# Redesigning a minibinder against a RelE/ParE family toxin

An arginine in a loop near the C-terminus was the most distinctive residue of this site, lying in a basic stretch close to a patch of hydrophobic side chains. The target was a type II toxin-antitoxin system RelE/ParE family toxin from a Planctomycetaceae bacterium, possibly just one domain of it. All structures and outcomes here came from computation, and no affinity was measured.

Target sequence: MPKPIRLRPEAVAEATEARKWYEERSEAAAIGFLESLKDAFSQIEQRSGSHPVYDDPLRVVVLKKYPYIVLYRELADETEIVAIAHGRRKPGYWSDRLNQ

Starting binder, 91 residues: QEISLEELLDKIEEGEYDDEEIDEELLKAIKRYAKKKGRDPEEYLEYFRRYANLYEGYSPAAIRAALIFLARRVVRNGGRLPKLPEELAEQ

This is the structural model for those sequences.
Amino acid sequence: MPKPIRLRPEAVAEATEARKWYEERSEAAAIGFLESLKDAFSQIEQRSGSHPVYDDPLRVVVLKKYPYIVLYRELADETEIVAIAHGRRKPGYWSDRLNQ
Amino acid sequence: QEISLEELLDKIEEGEYDDEEIDEELLKAIKRYAKKKGRDPEEYLEYFRRYANLYEGYSPAAIRAALIFLARRVVRNGGRLPKLPEELAEQ
Repeated sequence: MPKPIRLRPEAVAEATEARKWYEERSEAAAIGFLESLKDAFSQIEQRSGSHPVYDDPLRVVVLKKYPYIVLYRELADETEIVAIAHGRRKPGYWSDRLNQ
Repeated sequence: QEISLEELLDKIEEGEYDDEEIDEELLKAIKRYAKKKGRDPEEYLEYFRRYANLYEGYSPAAIRAALIFLARRVVRNGGRLPKLPEELAEQ
């Protein structure tokens, strides 16, 4: 069975903030954003080792329709979503999350 | 008006470039960066093209985000080009 996906609190906050940003512009865009996240999480569950390594142990999945990048790592019993970052964001802002 | 790739990426994060400006300027800045590092600009452009092709069918906004993220990683690595995903390693 595939490992369960768990979002760090910081990643939940990032997804929530992005959803709210899109919602202020279009309900359809907010729904589409959430669907894109769900698809990315499904891909991670099915093929967690096939996505590009960013920095070991982090891997990335790019959302299909939105300029967001999902950063994740595999742990012993779960797959942890470390960040849901807008593509313009400075790399490495999530580094403290890896040691906590 | 030729800013470094590093400066361009920072200004993109600060919101100083719209999507069309990014599309026009990013690859030019990558070429200048390759030259600055003593590397073949055509090698860099082909690498970025191959990376973008991994996302065939994605929206332009998504592909742009992937290329920006890749460019930042290349800068962080001092110009070294990361190995492409395992799906392409068979080539």

That arginine was target R88, which the binder surrounded with I12, E13, Y17, D19 and I68. The binder's helix 4 ran across the hydrophobic patch, and the loop before it met target residues 62 to 65. Each mutant carried one substitution and was compared with the incumbent, the best design up to that point.

## 1. A to F at position 62

The binder with A to F at position 62 was predicted to underperform the incumbent. This helix 4 alanine had rested against target K64, whereas the mutant could not be placed on the target with confidence. A phenyl ring was probably too bulky so close to the target's loop.

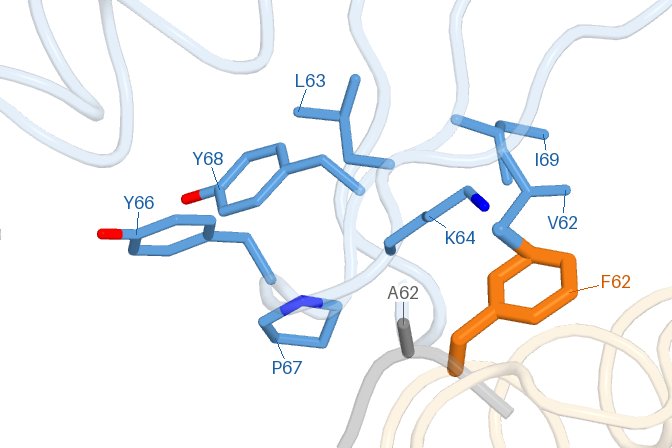
A to F at binder position 62 near target L63, K64 and Y66, with the old side chain gray, the new one orange and target residues blue. In every panel, a dashed line is a polar contact in that particular model; some don't hold up in repeat predictions, and the text doesn't count them.

## 2. L to M at position 9

So, the mutant with L to M at position 9 versus the incumbent: the mutant was expected to bind more weakly. Binder L9, in helix 1, had no lasting target contact, yet methionine left the binding mode uncertain. The contacts did not explain this, though the leucine may have supported the binder's own fold.

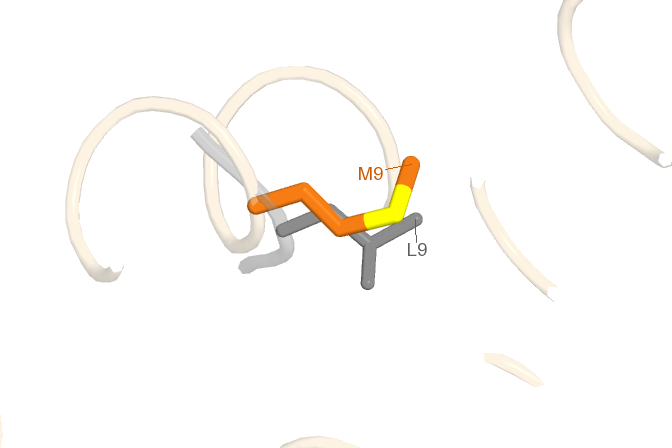
L to M at binder position 9, with no target residue near enough to draw.

## 3. E to M at position 86

With E to M at position 86, the models suggested the binder may well bind just as before. Neither side chain at this helix 5 position held on to the target. Binder A61 picked up a contact with target P67, to no evident benefit.

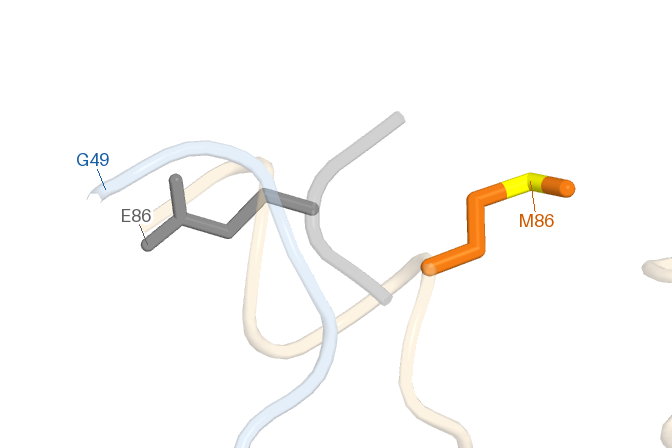
E to M at binder position 86, with target G49.

## 4. A to S at position 62

A to S at position 62 made for a likely better binder than the incumbent, by prediction. Where alanine had simply leaned on target K64, serine hydrogen-bonded to the backbone of target L63, K64 and Y66. Binder A61 also reached target P67, while binder S59 gave up its bond to the backbone of target K65.

Serine is small enough for a tight space and offers a hydroxyl to exposed backbone groups, which plausibly helped here. This mutant became the incumbent.

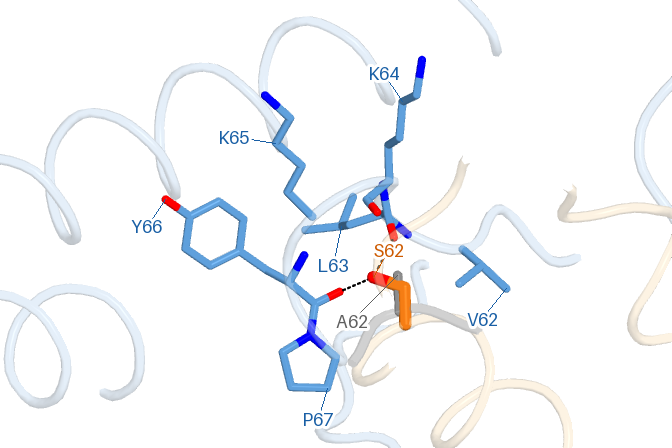
A to S at binder position 62, beside target L63, K64, K65 and Y66.

## 5. R to M at position 76

Introduced into the binder, R to M at position 76 gave an improved predicted affinity. The helix 4 arginine had hydrogen-bonded to and lain against target Y54, and formed a salt bridge with target D55. Methionine traded all that for contact with target P91. Meanwhile, binder F69 left target L71, and binder R72 came close to the similarly charged target K90.

Exposed salt bridges often contribute little because water competes for both partners, and a neutral, greasy side chain may have sat more comfortably near the target's basic loop. The substitution was carried forward.

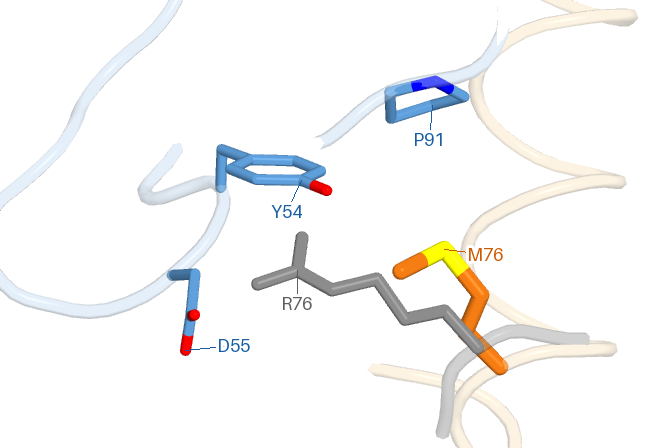
R to M at binder position 76, with target Y54, D55 and P91.

## 6. D to A at position 19

The binder with D to A at position 19 was predicted to fall far short of the incumbent. Binder D19, in helix 2, had formed a salt bridge with target R88, and with alanine there was no reliable model of the complex. Unlike the bridge given up in mutant 5, this one belonged to a cluster of contacts around its partner, and it probably anchored that cluster.

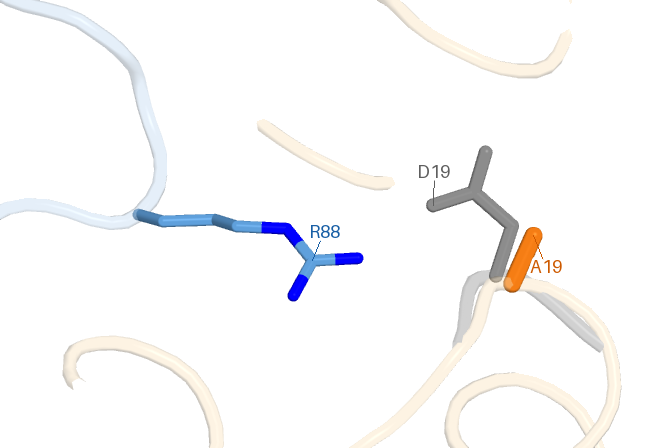
D to A at binder position 19 near target R88, with the mutant laid onto the earlier design's pose.

## 7. F to I at position 69

Set against the incumbent, the mutant with F to I at position 69 was computed to bind far more weakly. From helix 4, the phenylalanine had reached target Y54, V60, I69 and P91. Isoleucine kept only target Y54 and I69. Binder E13 also lost its packing against target R88, binder A66 left target V62, and binder R72 moved away from target K90.

Hydrophobicity alone was apparently not enough, as a shorter, branched side chain could not span the patch the way the flat ring had.

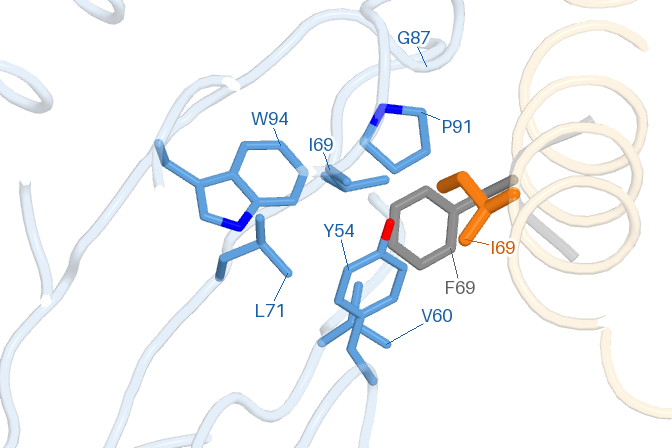
F to I at binder position 69, among target Y54, V60, I69, P91 and W94.

## 8. R to W at position 72

With R to W at position 72, the binder was predicted to hold the target far more avidly. The helix 4 arginine had lain against target K90 and P91, bringing its positive charge near the lysine's. Tryptophan kept both partners without that repulsion, although binder A66 lost touch with target V62.

An indole offers a broad face to a proline ring and to the aliphatic stem of a lysine, so better packing and the removal of the charge could both have contributed. This mutant took over as the incumbent.

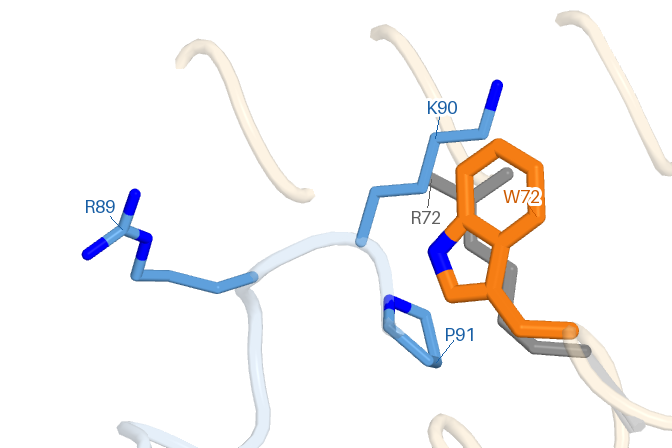
R to W at binder position 72, against target R89, K90 and P91.

## 9. I to Q at position 22

I to Q at position 22 made for a likely poorer binder in the models. The helix 2 isoleucine had only grazed target R88, and glutamine made no persistent contact. The larger changes were nearby: target R88 lost its hydrogen bonds to the backbone of binder I12 and Y17, and its salt bridge with binder D19. The isoleucine had probably helped hold those groups in position.

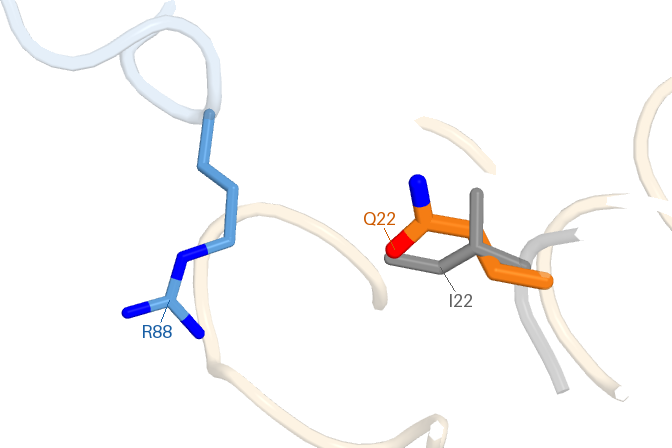
I to Q at binder position 22, with target R88.

## 10. S to A at position 62

Reverting S to A at position 62 left the predicted affinity about the same. Serine's hydrogen bonds to the backbone of target L63 through Y66 gave way to simple contact with target K64, and binder S59 regained its bond to the backbone of target K65.

This tempered the lesson of mutant 4. With binder M76 and W72 in place, the hydroxyl seemed dispensable, and small size looked like the consistent requirement. The incumbent kept its serine.

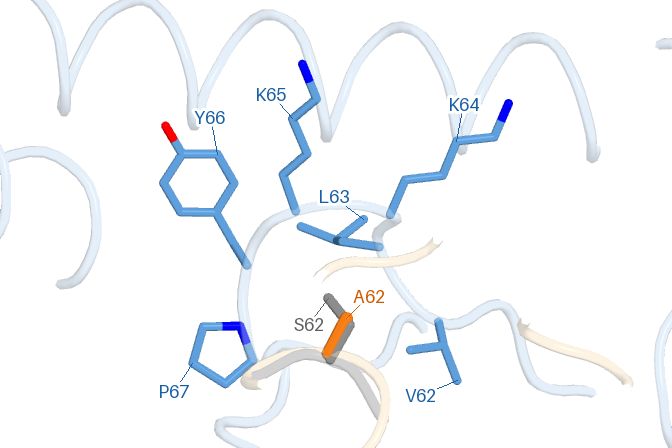
S to A at binder position 62, beside target L63, K64, K65 and Y66.

## 11. W to E at position 72

The binder with W to E at position 72 was predicted to underperform the incumbent by a wide margin. Tryptophan had covered target K90 and P91, but glutamate touched only the proline. Salt bridges appeared from binder D10 to target K90 and from binder E13 to target R89. Hydrogen bonds were lost from binder I12 to target R88 and from binder S62 to target K65.

Since both charged residues fared much worse than tryptophan, this position seemed to reward a large aromatic surface more than charge complementarity.

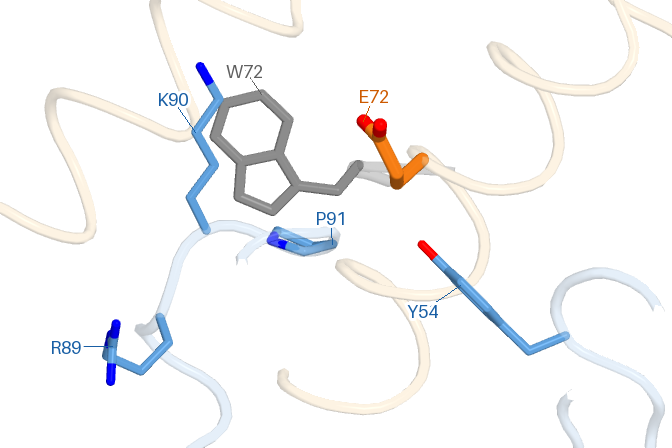
W to E at binder position 72, with target R89, K90 and P91.

## 12. E to I at position 87

As for E to I at position 87, mutant and incumbent were expected to bind about equally. Both side chains merely brushed target S50 from helix 5, presumably too lightly for their chemistry to matter.

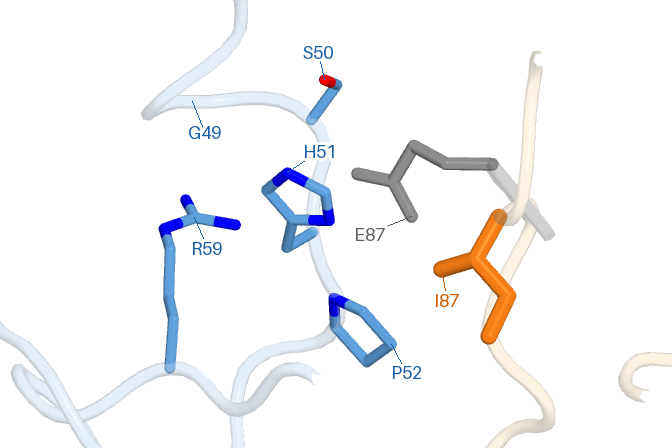
E to I at binder position 87, near target S50, H51 and P52.

## 13. M to L at position 76

With M to L at position 76, the modelled binder may well bind much as it did before. Methionine had rested on target P91, while leucine only skimmed target K90 and P91. That suggested the gain in mutant 5 owed more to replacing arginine with something neutral and hydrophobic than to a precise fit. Methionine stayed.

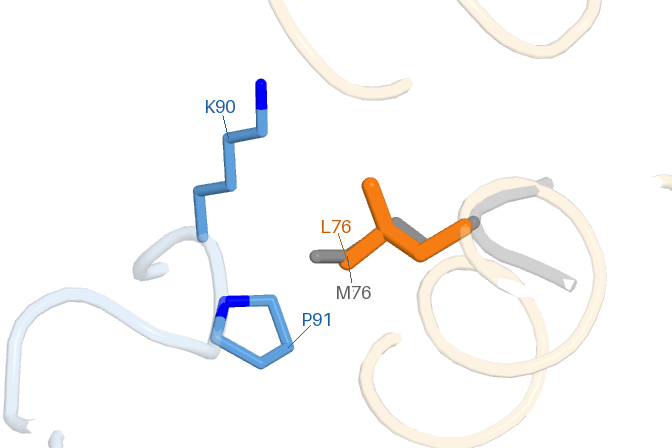
M to L at binder position 76, with target K90 and P91.

## 14. E to I at position 13

E to I at position 13 gave what was predicted to be a poorer binder than the incumbent. The helix 1 glutamate had lain along target R88, R89 and K90 and hydrogen-bonded to the lysine's backbone. Isoleucine retained only packing against target K90, and the backbone bond from binder I12 to target R88 disappeared too. An acidic side chain that accepts hydrogen bonds probably suited this basic loop better.

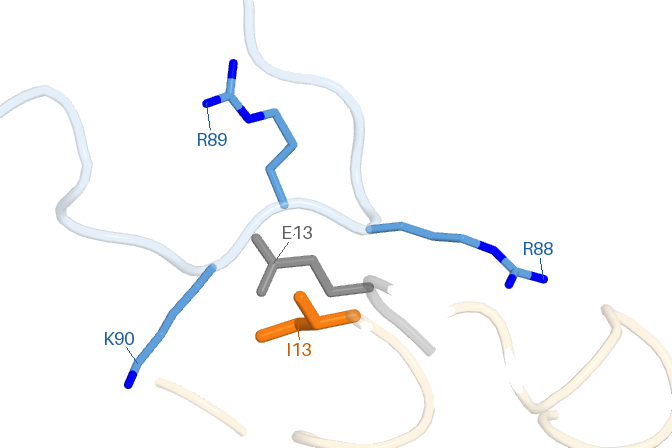
E to I at binder position 13, alongside target R88, R89 and K90.

## 15. L to E at position 88

Introduced into the binder, L to E at position 88 conserved the computed affinity. The helix 5 leucine had no regular partner on the target, and glutamate came only marginally within reach of target P52 and V53, apparently too little to matter.

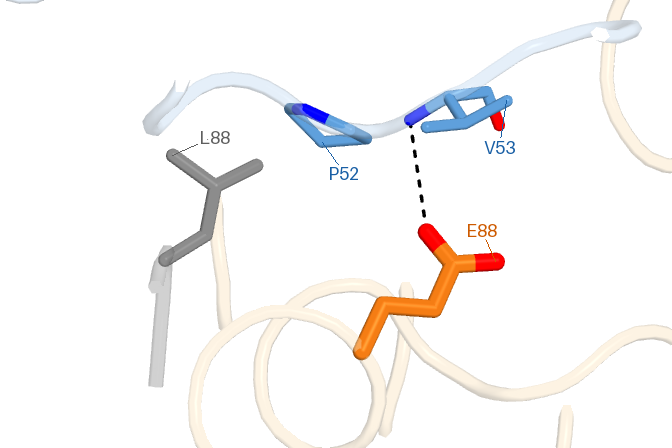
L to E at binder position 88 near target P52 and V53, with the old binder laid onto the new pose.

## 16. P to L at position 85

The binder with P to L at position 85 roughly matched the incumbent in the predictions. This loop proline had sat against target P52, and leucine did not keep the contact. That peripheral interaction seemed to contribute little.

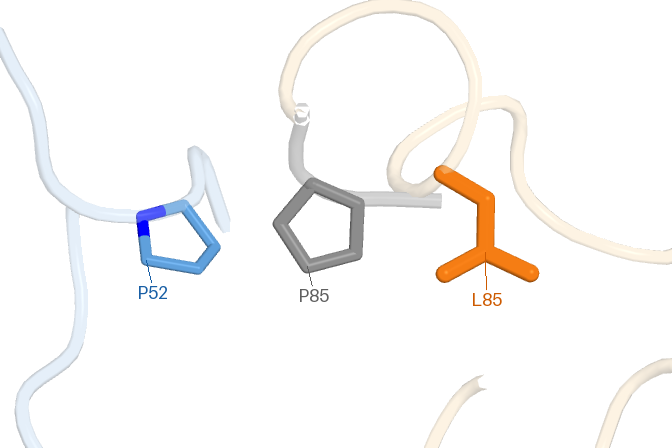
P to L at binder position 85, with target P52.

## 17. Y to H at position 55

Comparing Y to H at position 55 with the incumbent, the two were predicted to bind about the same. Both rings leaned on target V62 from helix 3, and binder A66 regained contact with that valine. The smaller ring was apparently sufficient.

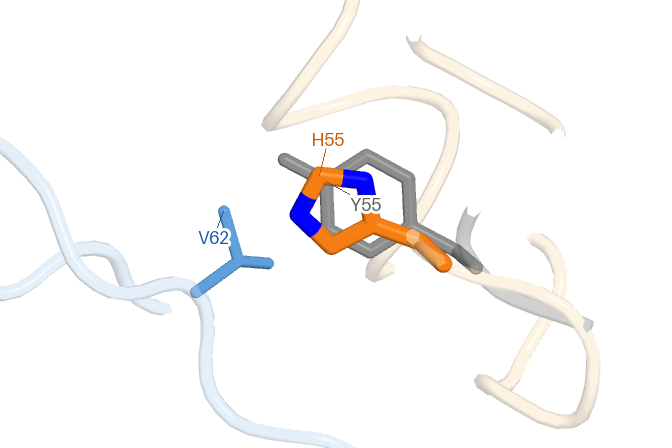
Y to H at binder position 55, against target V62.

## 18. S to W at position 59

With S to W at position 59, the binder may well be just as avid as before, going by the models. Tryptophan lost this loop serine's side-chain hydrogen bond to the backbone of target K64, but kept the backbone-to-backbone bond with that residue and the contact with target K65. Binder A66 again touched target V62. The main chain probably did the important work here, leaving the side chain free to vary.

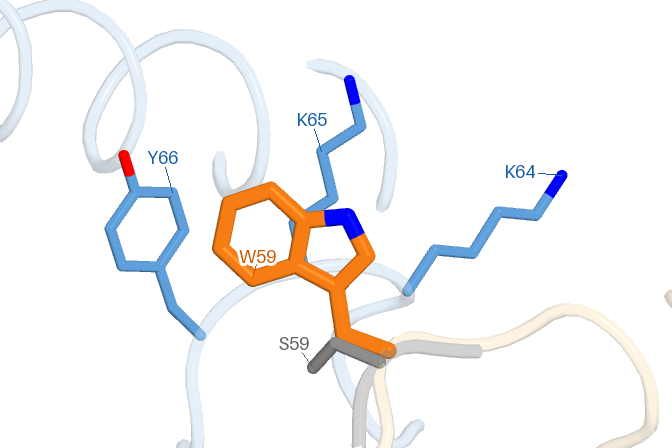
S to W at binder position 59, with target K64, K65 and Y66.

## The best design and what this target wants

The best design was mutant 8, which combined A to S at position 62, R to M at position 76 and R to W at position 72. Its interface was modelled with confidence, and it was predicted to bind far better than the starting binder.

Final sequence: QEISLEELLDKIEEGEYDDEEIDEELLKAIKRYAKKKGRDPEEYLEYFRRYANLYEGYSPASIRAALIFLAWRVVMNGGRLPKLPEELAEQ

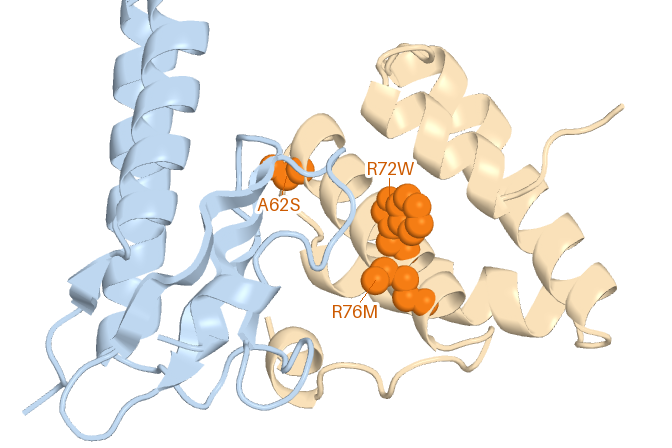
The whole final complex, with the target pale blue, the binder pale orange and the side chains that differ from the start as orange spheres.

The predictions favored an acidic cradle for target R88 and its basic neighbors, built from binder D19 and E13 and the backbone of binder I12 and Y17, with binder I22 as likely support. They also favored large aromatics on helix 4: binder F69 across the patch around target Y54, V60 and I69, and binder W72 over target K90 and P91. Binder position 76 did well with methionine or leucine, and position 62 with a small residue, serine having the edge in only one background.

The changes to avoid, as modelled, were removing the acids at binder positions 13 and 19, shrinking 69, putting charge at 72, keeping arginine at 76 and adding bulk at 62. Binder L9 and I22 were best left alone despite having little or no target contact. Binder positions 55, 59 and 85 to 88 tolerated the substitutions tried, but offered no predicted gain.